Student: The target is a cupin domain protein from Pirellulaceae: MSTLAQPGTAIDVGPLGAAFAEASPGILLKTDAMKVRRLIISKGKEIPEHKATGEITVHCIEGNVLFHCLGNSIELTAGKLLYLPAGELHAVTARENSTLLVTMLSAN

The starting binder is an antibody Fv, numbered sequentially along each chain: VH: EVQLVESGPGLVQPSQSLSITCTVSGFSLKFYEVHWVRQSPGKGLEWLGVISVYGNNAYNAAFISRLSITKDNSKSQVFFKMNSLQPNDTAVYYCDREDDEIFASVYWGQGTLVTVSA VL: DVLMTQSPLSLPVSLGDQASISCRSSQTVKDNFGDNNLEWYLQKPGQSPKLLIYKVSTRFYGVPDRFSGSGSGTDFTLKISRVEAEDLGVYYCFQSNYKSATFGGGTKLEIK

Computed backbone of the complex, before any changes:
């Protein structure tokens, strides 16, 4: 299913707060070159190890996750951003209810 | 519990407009888009369009000239309007929502039959 | 737009048979991020459609393992290893991307 990004439209990606239980992870925008997703991960849940076909950034909007990559576990809290090149294995463990904003570039 | 319920007129005269309301519960239209699909004897399932979280639309090109989808987040309602109905628009009309994790249509209304009289 | 063509249109079987349904797209369903957004749905008479397979080959929760999806590029197949009475109905392939969404024309699985 496609939801086209409208140029110049502001998308509210701030903390969900009380709306956390109601909100959906989803693709916020997608073009030929980039995709932006909101991930919503409940406390104690994990995203198992995987890799992306393009470069990614992971921006923690709220909460606390352990981001497992490159042989390390890196704590991401609100306001922190992490970069990974294409093909790098990573996994995520939510230590608190957490919202992440993930931007992915297409593979050229 | 996620639910979607379509409410439509049942019978429509040729050349008239169709209005269907999809009432949702168990989730918020602030965070979920809603899709429309119909099932007709002649063409099976046809995707008709979607209203996004921000209220903008994408439509099947075959319907874009006569279809309008709107919503009211506070009422938990999505409004489907299609103009200039003809007998081959007789179908069961569904609203549906995708699953959170897989982004495929898992939650469907029961559908509402719309018959366009000959 | 992407055109989805299914074959056969009707597939008569005996219970216990293997069934194979083909779906072809007019262009690749693989997006620029490596995802193949190809799904299979079953609609039984009087019921809403039900998701069987997403991303070409991943079974949705609760779908029996006698269902399998395969394919790549523009050619996709749904197989049922041993047809049961509950499997009868109309099968649809479906593609979506940020530009369009399209069902195939359907394949009716029915008893000989």
């Amino acid at each position: 299913m496609s939801t086209l990004a409208q140029p110049g439209t502001a998308i509210d990606v701030g903390p969900l707060g009380a709306a956390f239980a109601e909100a959906s992870p989803g693709i916020l925008l997608k073009t030929d070159a980039m995709k932006v997703r909101r991930l919503i991960i409940s406390k104690g849940k994990e995203i198992p190890e995987h890799k992306a076909t393009g470069e990614i950034t992971v921006h923690c909007i709220e909460g606390n996750v352990l981001f497992h990559c490159l042989g390390n576990s890196i704590e991401l809290t609100a306001g922190k951003l992490l970069y990974l090149p294409a093909g790098e294995l990573h996994a995520v463990t939510a230590r608190e209810n957490s919202t992440l904003l993930v931007t992915m570039l297409s593979a050229n | 519990e996620v639910q979607l319920v379509e409410s439509g007129p049942g019978l429509v005269q040729p050349s008239q407009s169709l209005s269907i309301t999809c009432t949702v519960s168990g989730f918020s239209l602030k965070f979920y888009e809603v899709h429309w699909v119909r099932q007709s004897p002649g063409k099976g399932l046809e995707w008709l369009g979607v209203i996004s979280v921000y209220g903008n639309n994408a439509y099947n090109a075959a319907f874009i000239s006569r279809l309008s989808i709107t919503k009211d987040n506070s009422k938990s309602q999505v409004f489907f309007k299609m103009n200039s109905l003809q007998p081959n628009d007789t179908a069961v009309y569904y609203c549906d929502r995708e699953d959170d994790e897989i982004f495929a249509s898992v939650y469907w209304g029961q559908g509402t039959l719309v018959t366009v009289s000959a | 737009d992407v055109l989805m063509t299914q074959s056969p249109l009707s597939l008569p079987v005996s219970l216990g048979d293997q069934a194979s349904i083909s779906c072809r797209s007019s262009q690749t369903v693989k997006d620029n991020f490596g995802d193949n957004n190809l799904e299979w749905y079953l609609q039984k008479p009087g019921q809403s459609p039900k998701l069987l397979i997403y991303k070409v080959s991943t079974r949705f929760y609760g779908v029996p393992d006698r269902f399998s999806g395969s394919g790549s590029g523009t050619d996709f197949t749904l197989k049922i290893s041993r047809v049961e009475a509950e499997d009868l109905g109309v099968y649809y392939c479906f593609q979506s991307n940020y530009k369009s969404a399209t069902f195939g024309g359907g394949t009716k699985l029915e008893i000989k």

Where do they meet?

Tutor: Every structure and outcome here is computed, with effects judged by how a predicted interface scores. The heavy chain covers the target's N-terminus and its surface from Leu16 to Gly26. The light chain mainly meets target Lys30 through Lys35 and Met104 through Ala107.

Student: What happens with heavy-chain Tyr32Thr + Phe103Ile and light-chain Asp31Gly + Phe33Trp?

Tutor: The calculation strongly disfavors this design. Originally, the two heavy-chain rings lie against target Ser24 through Gly26, light-chain Asp31 pairs with target Lys30, and light-chain Phe33 nestles among target Met34, Lys35 and Met104. No reliable binding arrangement now emerges, and no single mutation can be blamed.

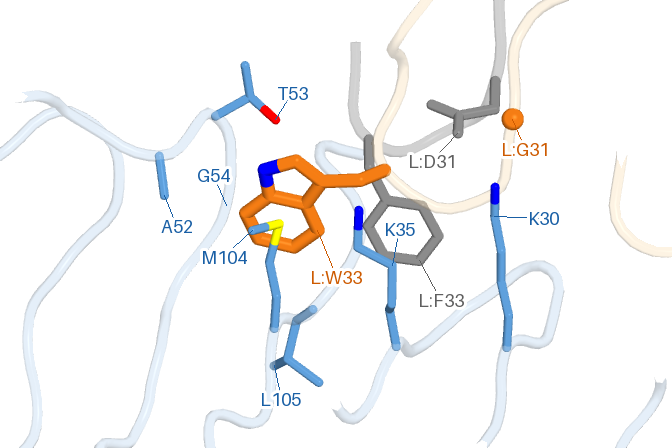
Light-chain Phe33Trp + Asp31Gly overlaid on the earlier pose near target Lys30, Lys35 and Met104, with old side chains gray, new ones orange and target residues blue. In every panel, a dashed line is a polar contact in that particular model; the discussion ignores those that don't recur across predictions.

Student: And heavy-chain Asp100Asn alone?

Tutor: It is superior by the score and becomes the current lead. This CDR-H3 residue stays against target Pro25 but loses its hydrogen bond to target Ser24. The contacts don't explain the gain, though a neutral amide may be easier to bury than a charge.

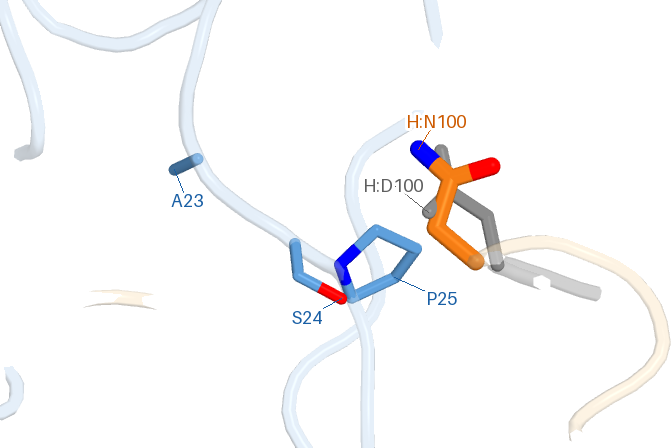
Heavy-chain Asp100Asn beside target Ser24 and Pro25.

Student: What about heavy-chain Tyr54Phe?

Tutor: The score is about level, so tyrosine stays. This CDR-H2 ring keeps touching target Ala5 and Ile11, while giving up target Leu4 and a hydrogen bond to the backbone of target Leu28. The hydroxyl seems dispensable.

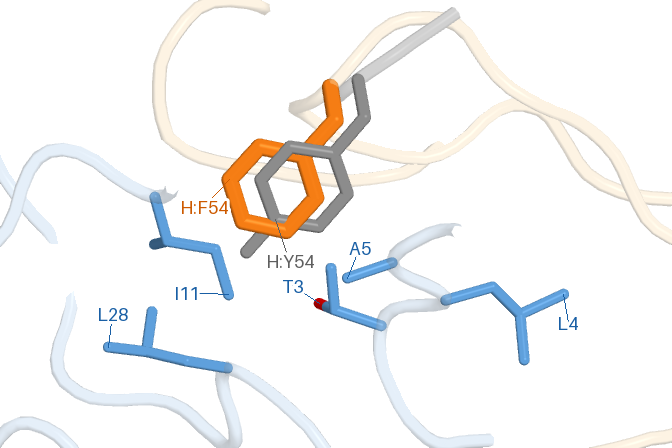
Heavy-chain Tyr54Phe among target Leu4, Ala5, Ile11 and Leu28.

Student: How does light-chain Asn37Glu do?

Tutor: The calculation is indifferent, and we keep asparagine. It only grazes target Lys30 from CDR-L1, and glutamate makes no lasting contact despite its complementary charge. Light-chain Tyr98 also loses its hydrogen bond to target Asp32.

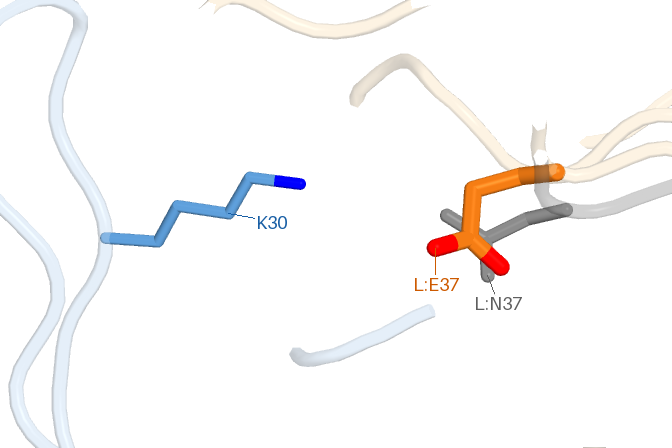
Light-chain Asn37Glu near target Lys30.

Student: Suppose we combine light-chain Asp31Pro + Phe33Leu + Ser96Pro + Ser100Arg?

Tutor: That is far inferior to the current lead by the score, with no dependable placement on the target. The CDR-L3 serines merely brushed target Met1, but CDR-L1 loses both its acidic partner for target Lys30 and its aromatic ring. The prolines could also distort the loops.

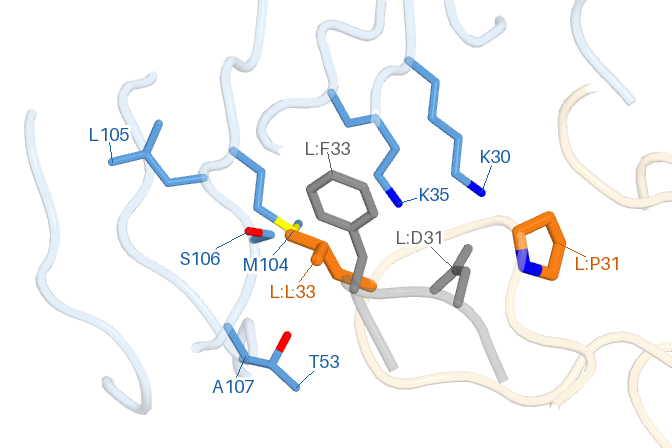
Light-chain Phe33Leu + Asp31Pro overlaid on the earlier pose near target Lys30, Lys35 and Met104.

Student: What does heavy-chain Tyr32Ile do?

Tutor: It is disfavored by the calculation. Both side chains touch target Ser24 from CDR-H1, although heavy-chain Val50 now loses contact with target Thr3. Perhaps a flat ring fits here, or supports the loop, better than a branched side chain.

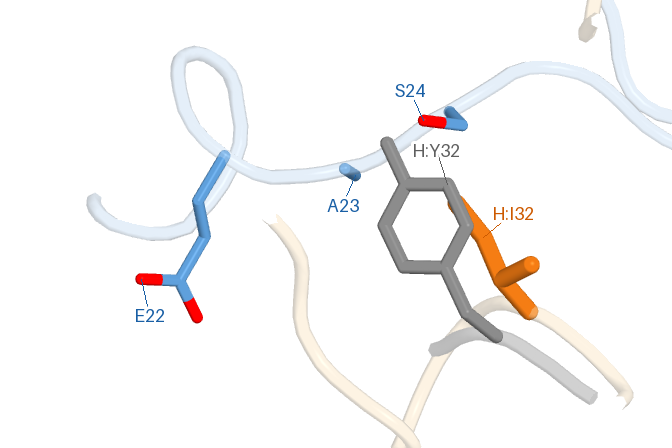
Heavy-chain Tyr32Ile beside target Ala23 and Ser24.

Student: And heavy-chain Tyr32Pro + Ser52Pro + Asn100Asp with light-chain Asn97Lys?

Tutor: By the score, it is much inferior. The heavy-chain positions had touched target Ser24, Thr3 and Pro25, respectively, and the light-chain one skimmed target Met1. The complex is now too uncertain to read. Losing the tyrosine and restoring the aspartate plausibly both hurt, as might two rigid prolines.

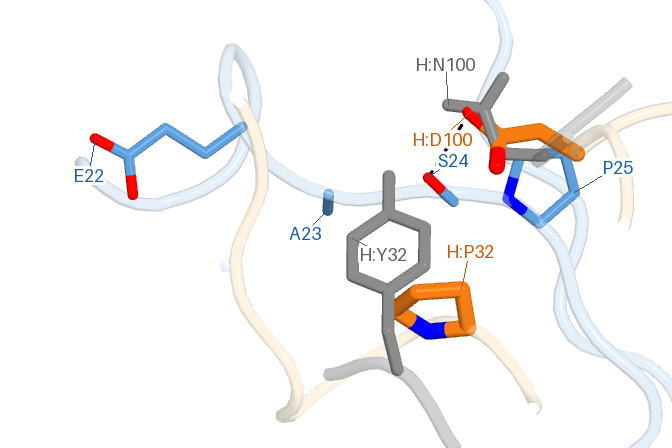
Heavy-chain Asn100Asp + Tyr32Pro near target Ser24 and Pro25.

Student: What of heavy-chain Lys30Gln + Tyr32Asp with light-chain Gly34Arg + Ser96Tyr?

Tutor: This is heavily disfavored by the calculation, which settles on no trustworthy pose. Only the tyrosine had substantial contact, with target Ser24. Its loss is a suspect, but so is crowding from the larger light-chain residues, where glycine and serine sat near target Thr53 and Met1.

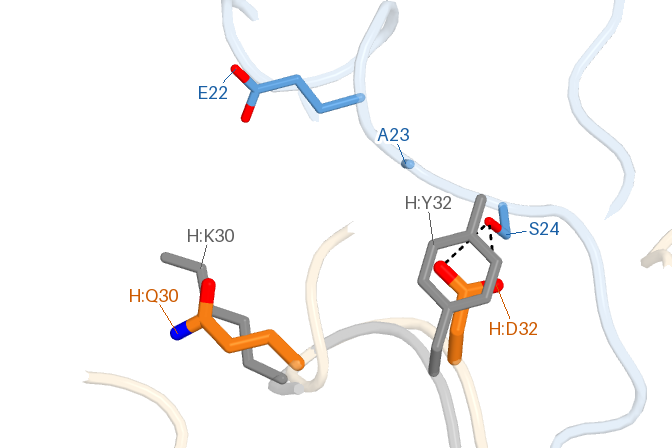
Heavy-chain Tyr32Asp + Lys30Gln near target Glu22, Ala23 and Ser24.

Student: How about light-chain Ser96Val?

Tutor: It roughly ties with the current lead and isn't kept. Valine makes fuller nonpolar contact with target Met1 than serine did, while heavy-chain Val50 loses target Thr3. The two effects may cancel.

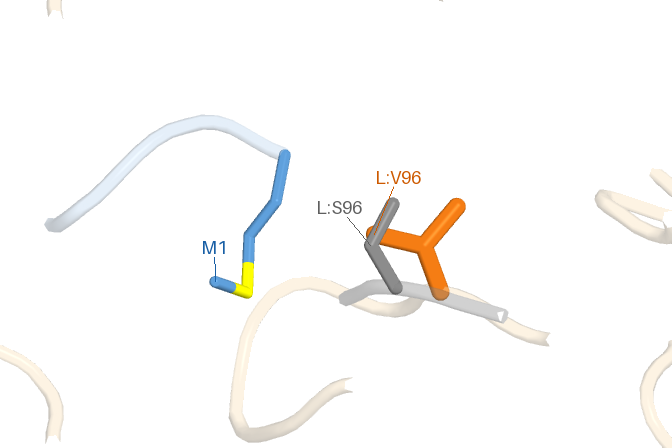
Light-chain Ser96Val beside target Met1.

Student: And heavy-chain Phe31Trp?

Tutor: The calculation favors it, making this the current lead. In CDR-H1, phenylalanine rested on target Glu22 and Ala23. Tryptophan keeps both, reaches target Leu16 and hydrogen-bonds to target Glu22. Its larger ring and NH donor seem to suit a nonpolar patch with an acidic edge.

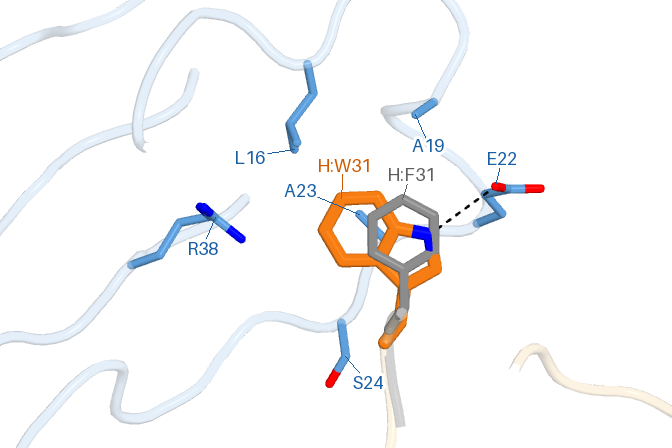
Heavy-chain Phe31Trp among target Leu16, Ala19, Glu22 and Ala23.

Student: What does light-chain Asn37Glu do in this background?

Tutor: Again the score hardly moves, and asparagine stays. Its faint contact with target Lys30 disappears, with no salt bridge in return. A nearby opposite charge apparently isn't enough without the right geometry.

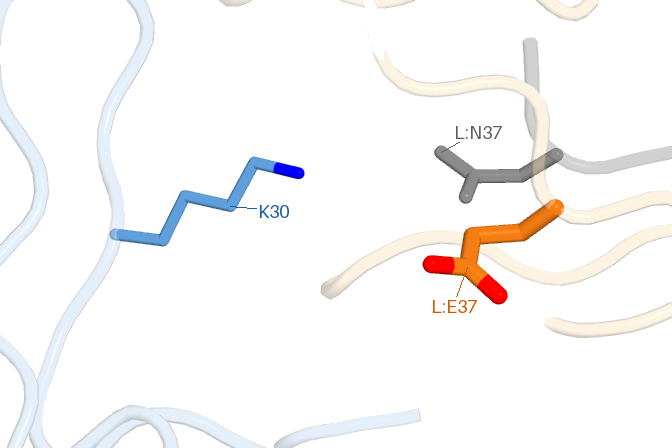
Light-chain Asn37Glu and target Lys30.

Student: What about heavy-chain Ala58Val + Glu98Gly + Phe103Glu with light-chain Asn97Lys?

Tutor: This design is superior by the score, and all four mutations pass into the current lead. Heavy-chain Glu103 trades the ring's contact with target Gly26 for contact with target Ile27 and a salt bridge to target Lys30. Heavy-chain Val58 settles against target Met1 and Leu4, which alanine hardly reached, and heavy-chain Asn100 gains backbone hydrogen bonds with target Ile27.

In exchange, heavy-chain positions 98 and 33 lose hydrogen bonds to target Met1 and Thr3, respectively. Light-chain position 97 remains marginal. Better charge pairing and packing may outweigh those losses, but the credit belongs to the group.

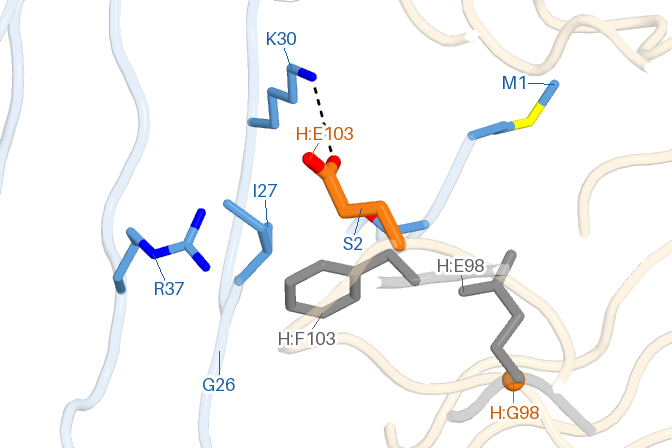
Heavy-chain Phe103Glu + Glu98Gly with target Met1, Gly26, Ile27 and Lys30.

Student: And heavy-chain Ser52Thr + Asn100Asp with light-chain Phe33Ile + Asn37Gly?

Tutor: The calculation strongly disfavors it and offers no convincing complex. Heavy-chain Ser52 and light-chain Asn37 were peripheral. Likelier causes are removing the light-chain ring from beside target Met104 and replacing the heavy-chain amide at target Ile27, since aspartate's side chain cannot donate a hydrogen bond.

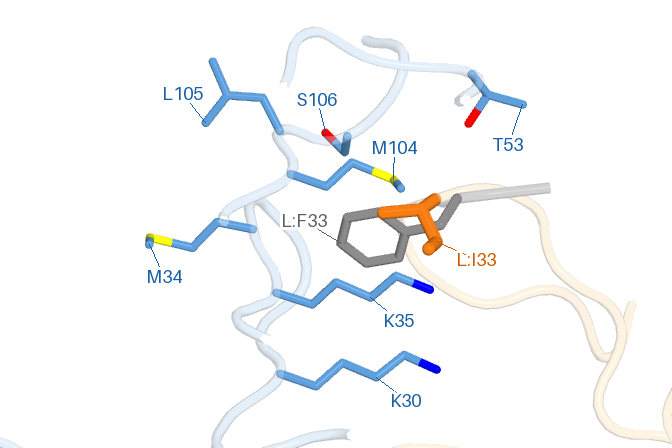
Light-chain Phe33Ile overlaid on the earlier pose among target Met34, Lys35 and Met104.

Student: How does light-chain Asn32Ser fare?

Tutor: It is comparable by the score, so the current lead stands. Like asparagine, serine hydrogen-bonds from CDR-L1 to the backbone of target Asp32, and its own backbone still pairs with target Ala107. Either small polar residue seems sufficient.

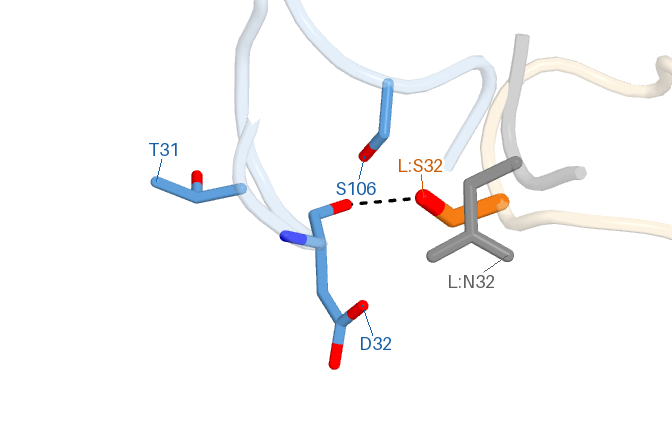
Light-chain Asn32Ser beside target Thr31, Asp32 and Ser106.

Student: And light-chain Lys99Val?

Tutor: The calculation shows no real preference, and lysine remains. Both residues only skim target Met1 from CDR-L3, which probably explains why the charge matters little.

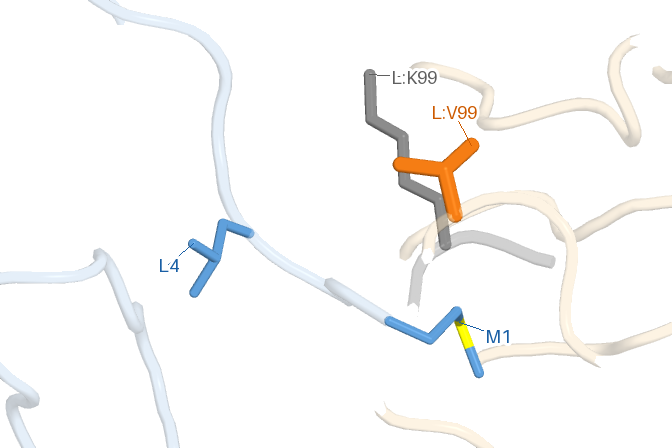
Light-chain Lys99Val near target Met1 and Leu4.

Student: What about heavy-chain Val58Met + Asn100Ile with light-chain Asp31Trp + Ala101Val?

Tutor: It is far inferior by the score, and the pose shifts. Heavy-chain Ile100 keeps the backbone pairing with target Ile27 but loses the side-chain hydrogen bond. Heavy-chain Met58 moves from target Met1 and Leu4 to target Thr3 and Gln6, and light-chain Val101 loses touch with the target. Light-chain Trp31 lies against target Lys30 without the salt bridge, while light-chain Asn32 and Phe33 lose hydrogen bonds to target Ala107 and Thr53. Added bulk seems a poor substitute for those polar links.

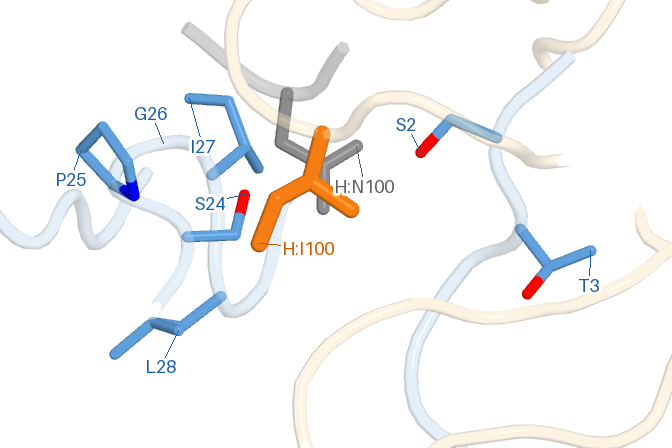
Heavy-chain Asn100Ile beside target Ser24, Pro25, Gly26 and Ile27.

Student: Which design comes out best overall?

Tutor: The one with heavy-chain Phe31Trp + Ala58Val + Glu98Gly + Asp100Asn + Phe103Glu and light-chain Asn97Lys. It is far superior to the start by the score, with a confidently predicted interface: VH: EVQLVESGPGLVQPSQSLSITCTVSGFSLKWYEVHWVRQSPGKGLEWLGVISVYGNNVYNAAFISRLSITKDNSKSQVFFKMNSLQPNDTAVYYCDRGDNEIEASVYWGQGTLVTVSA VL: DVLMTQSPLSLPVSLGDQASISCRSSQTVKDNFGDNNLEWYLQKPGQSPKLLIYKVSTRFYGVPDRFSGSGSGTDFTLKISRVEAEDLGVYYCFQSKYKSATFGGGTKLEIK

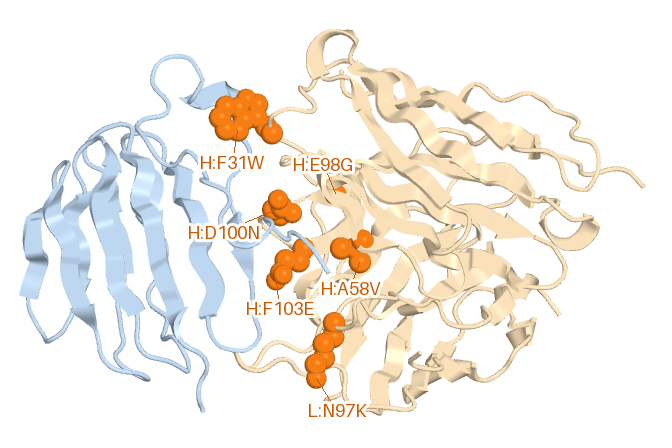
The final complex, with the target pale blue, the binder pale orange and side chains that differ from the start as orange spheres.

Student: So what does this target want from a binder?

Tutor: On the heavy chain, the predictions favor tryptophan at 31 against target Leu16 and Glu22, tyrosine at 32 against target Ser24, and neutral asparagine at 100 along target Ile27. Glutamate at 103 facing target Lys30 and valine at 58 against target Met1 and Leu4 are supported only as part of a group. Either tyrosine or phenylalanine serves at 54.

On the light chain, they favor keeping phenylalanine at 33 beside target Met34 and Met104, and aspartate at 31 against target Lys30, though neither was changed alone. Aspartate at 35 pairs with target Lys35 but was never varied, and a small polar residue suffices at 32.

The predictions argue against replacing heavy-chain Tyr32, restoring aspartate at heavy-chain 100, or using combinations that disturb light-chain Asp31 or Phe33. The single mutations at peripheral light-chain positions 37, 96 and 99 bring no predicted gain.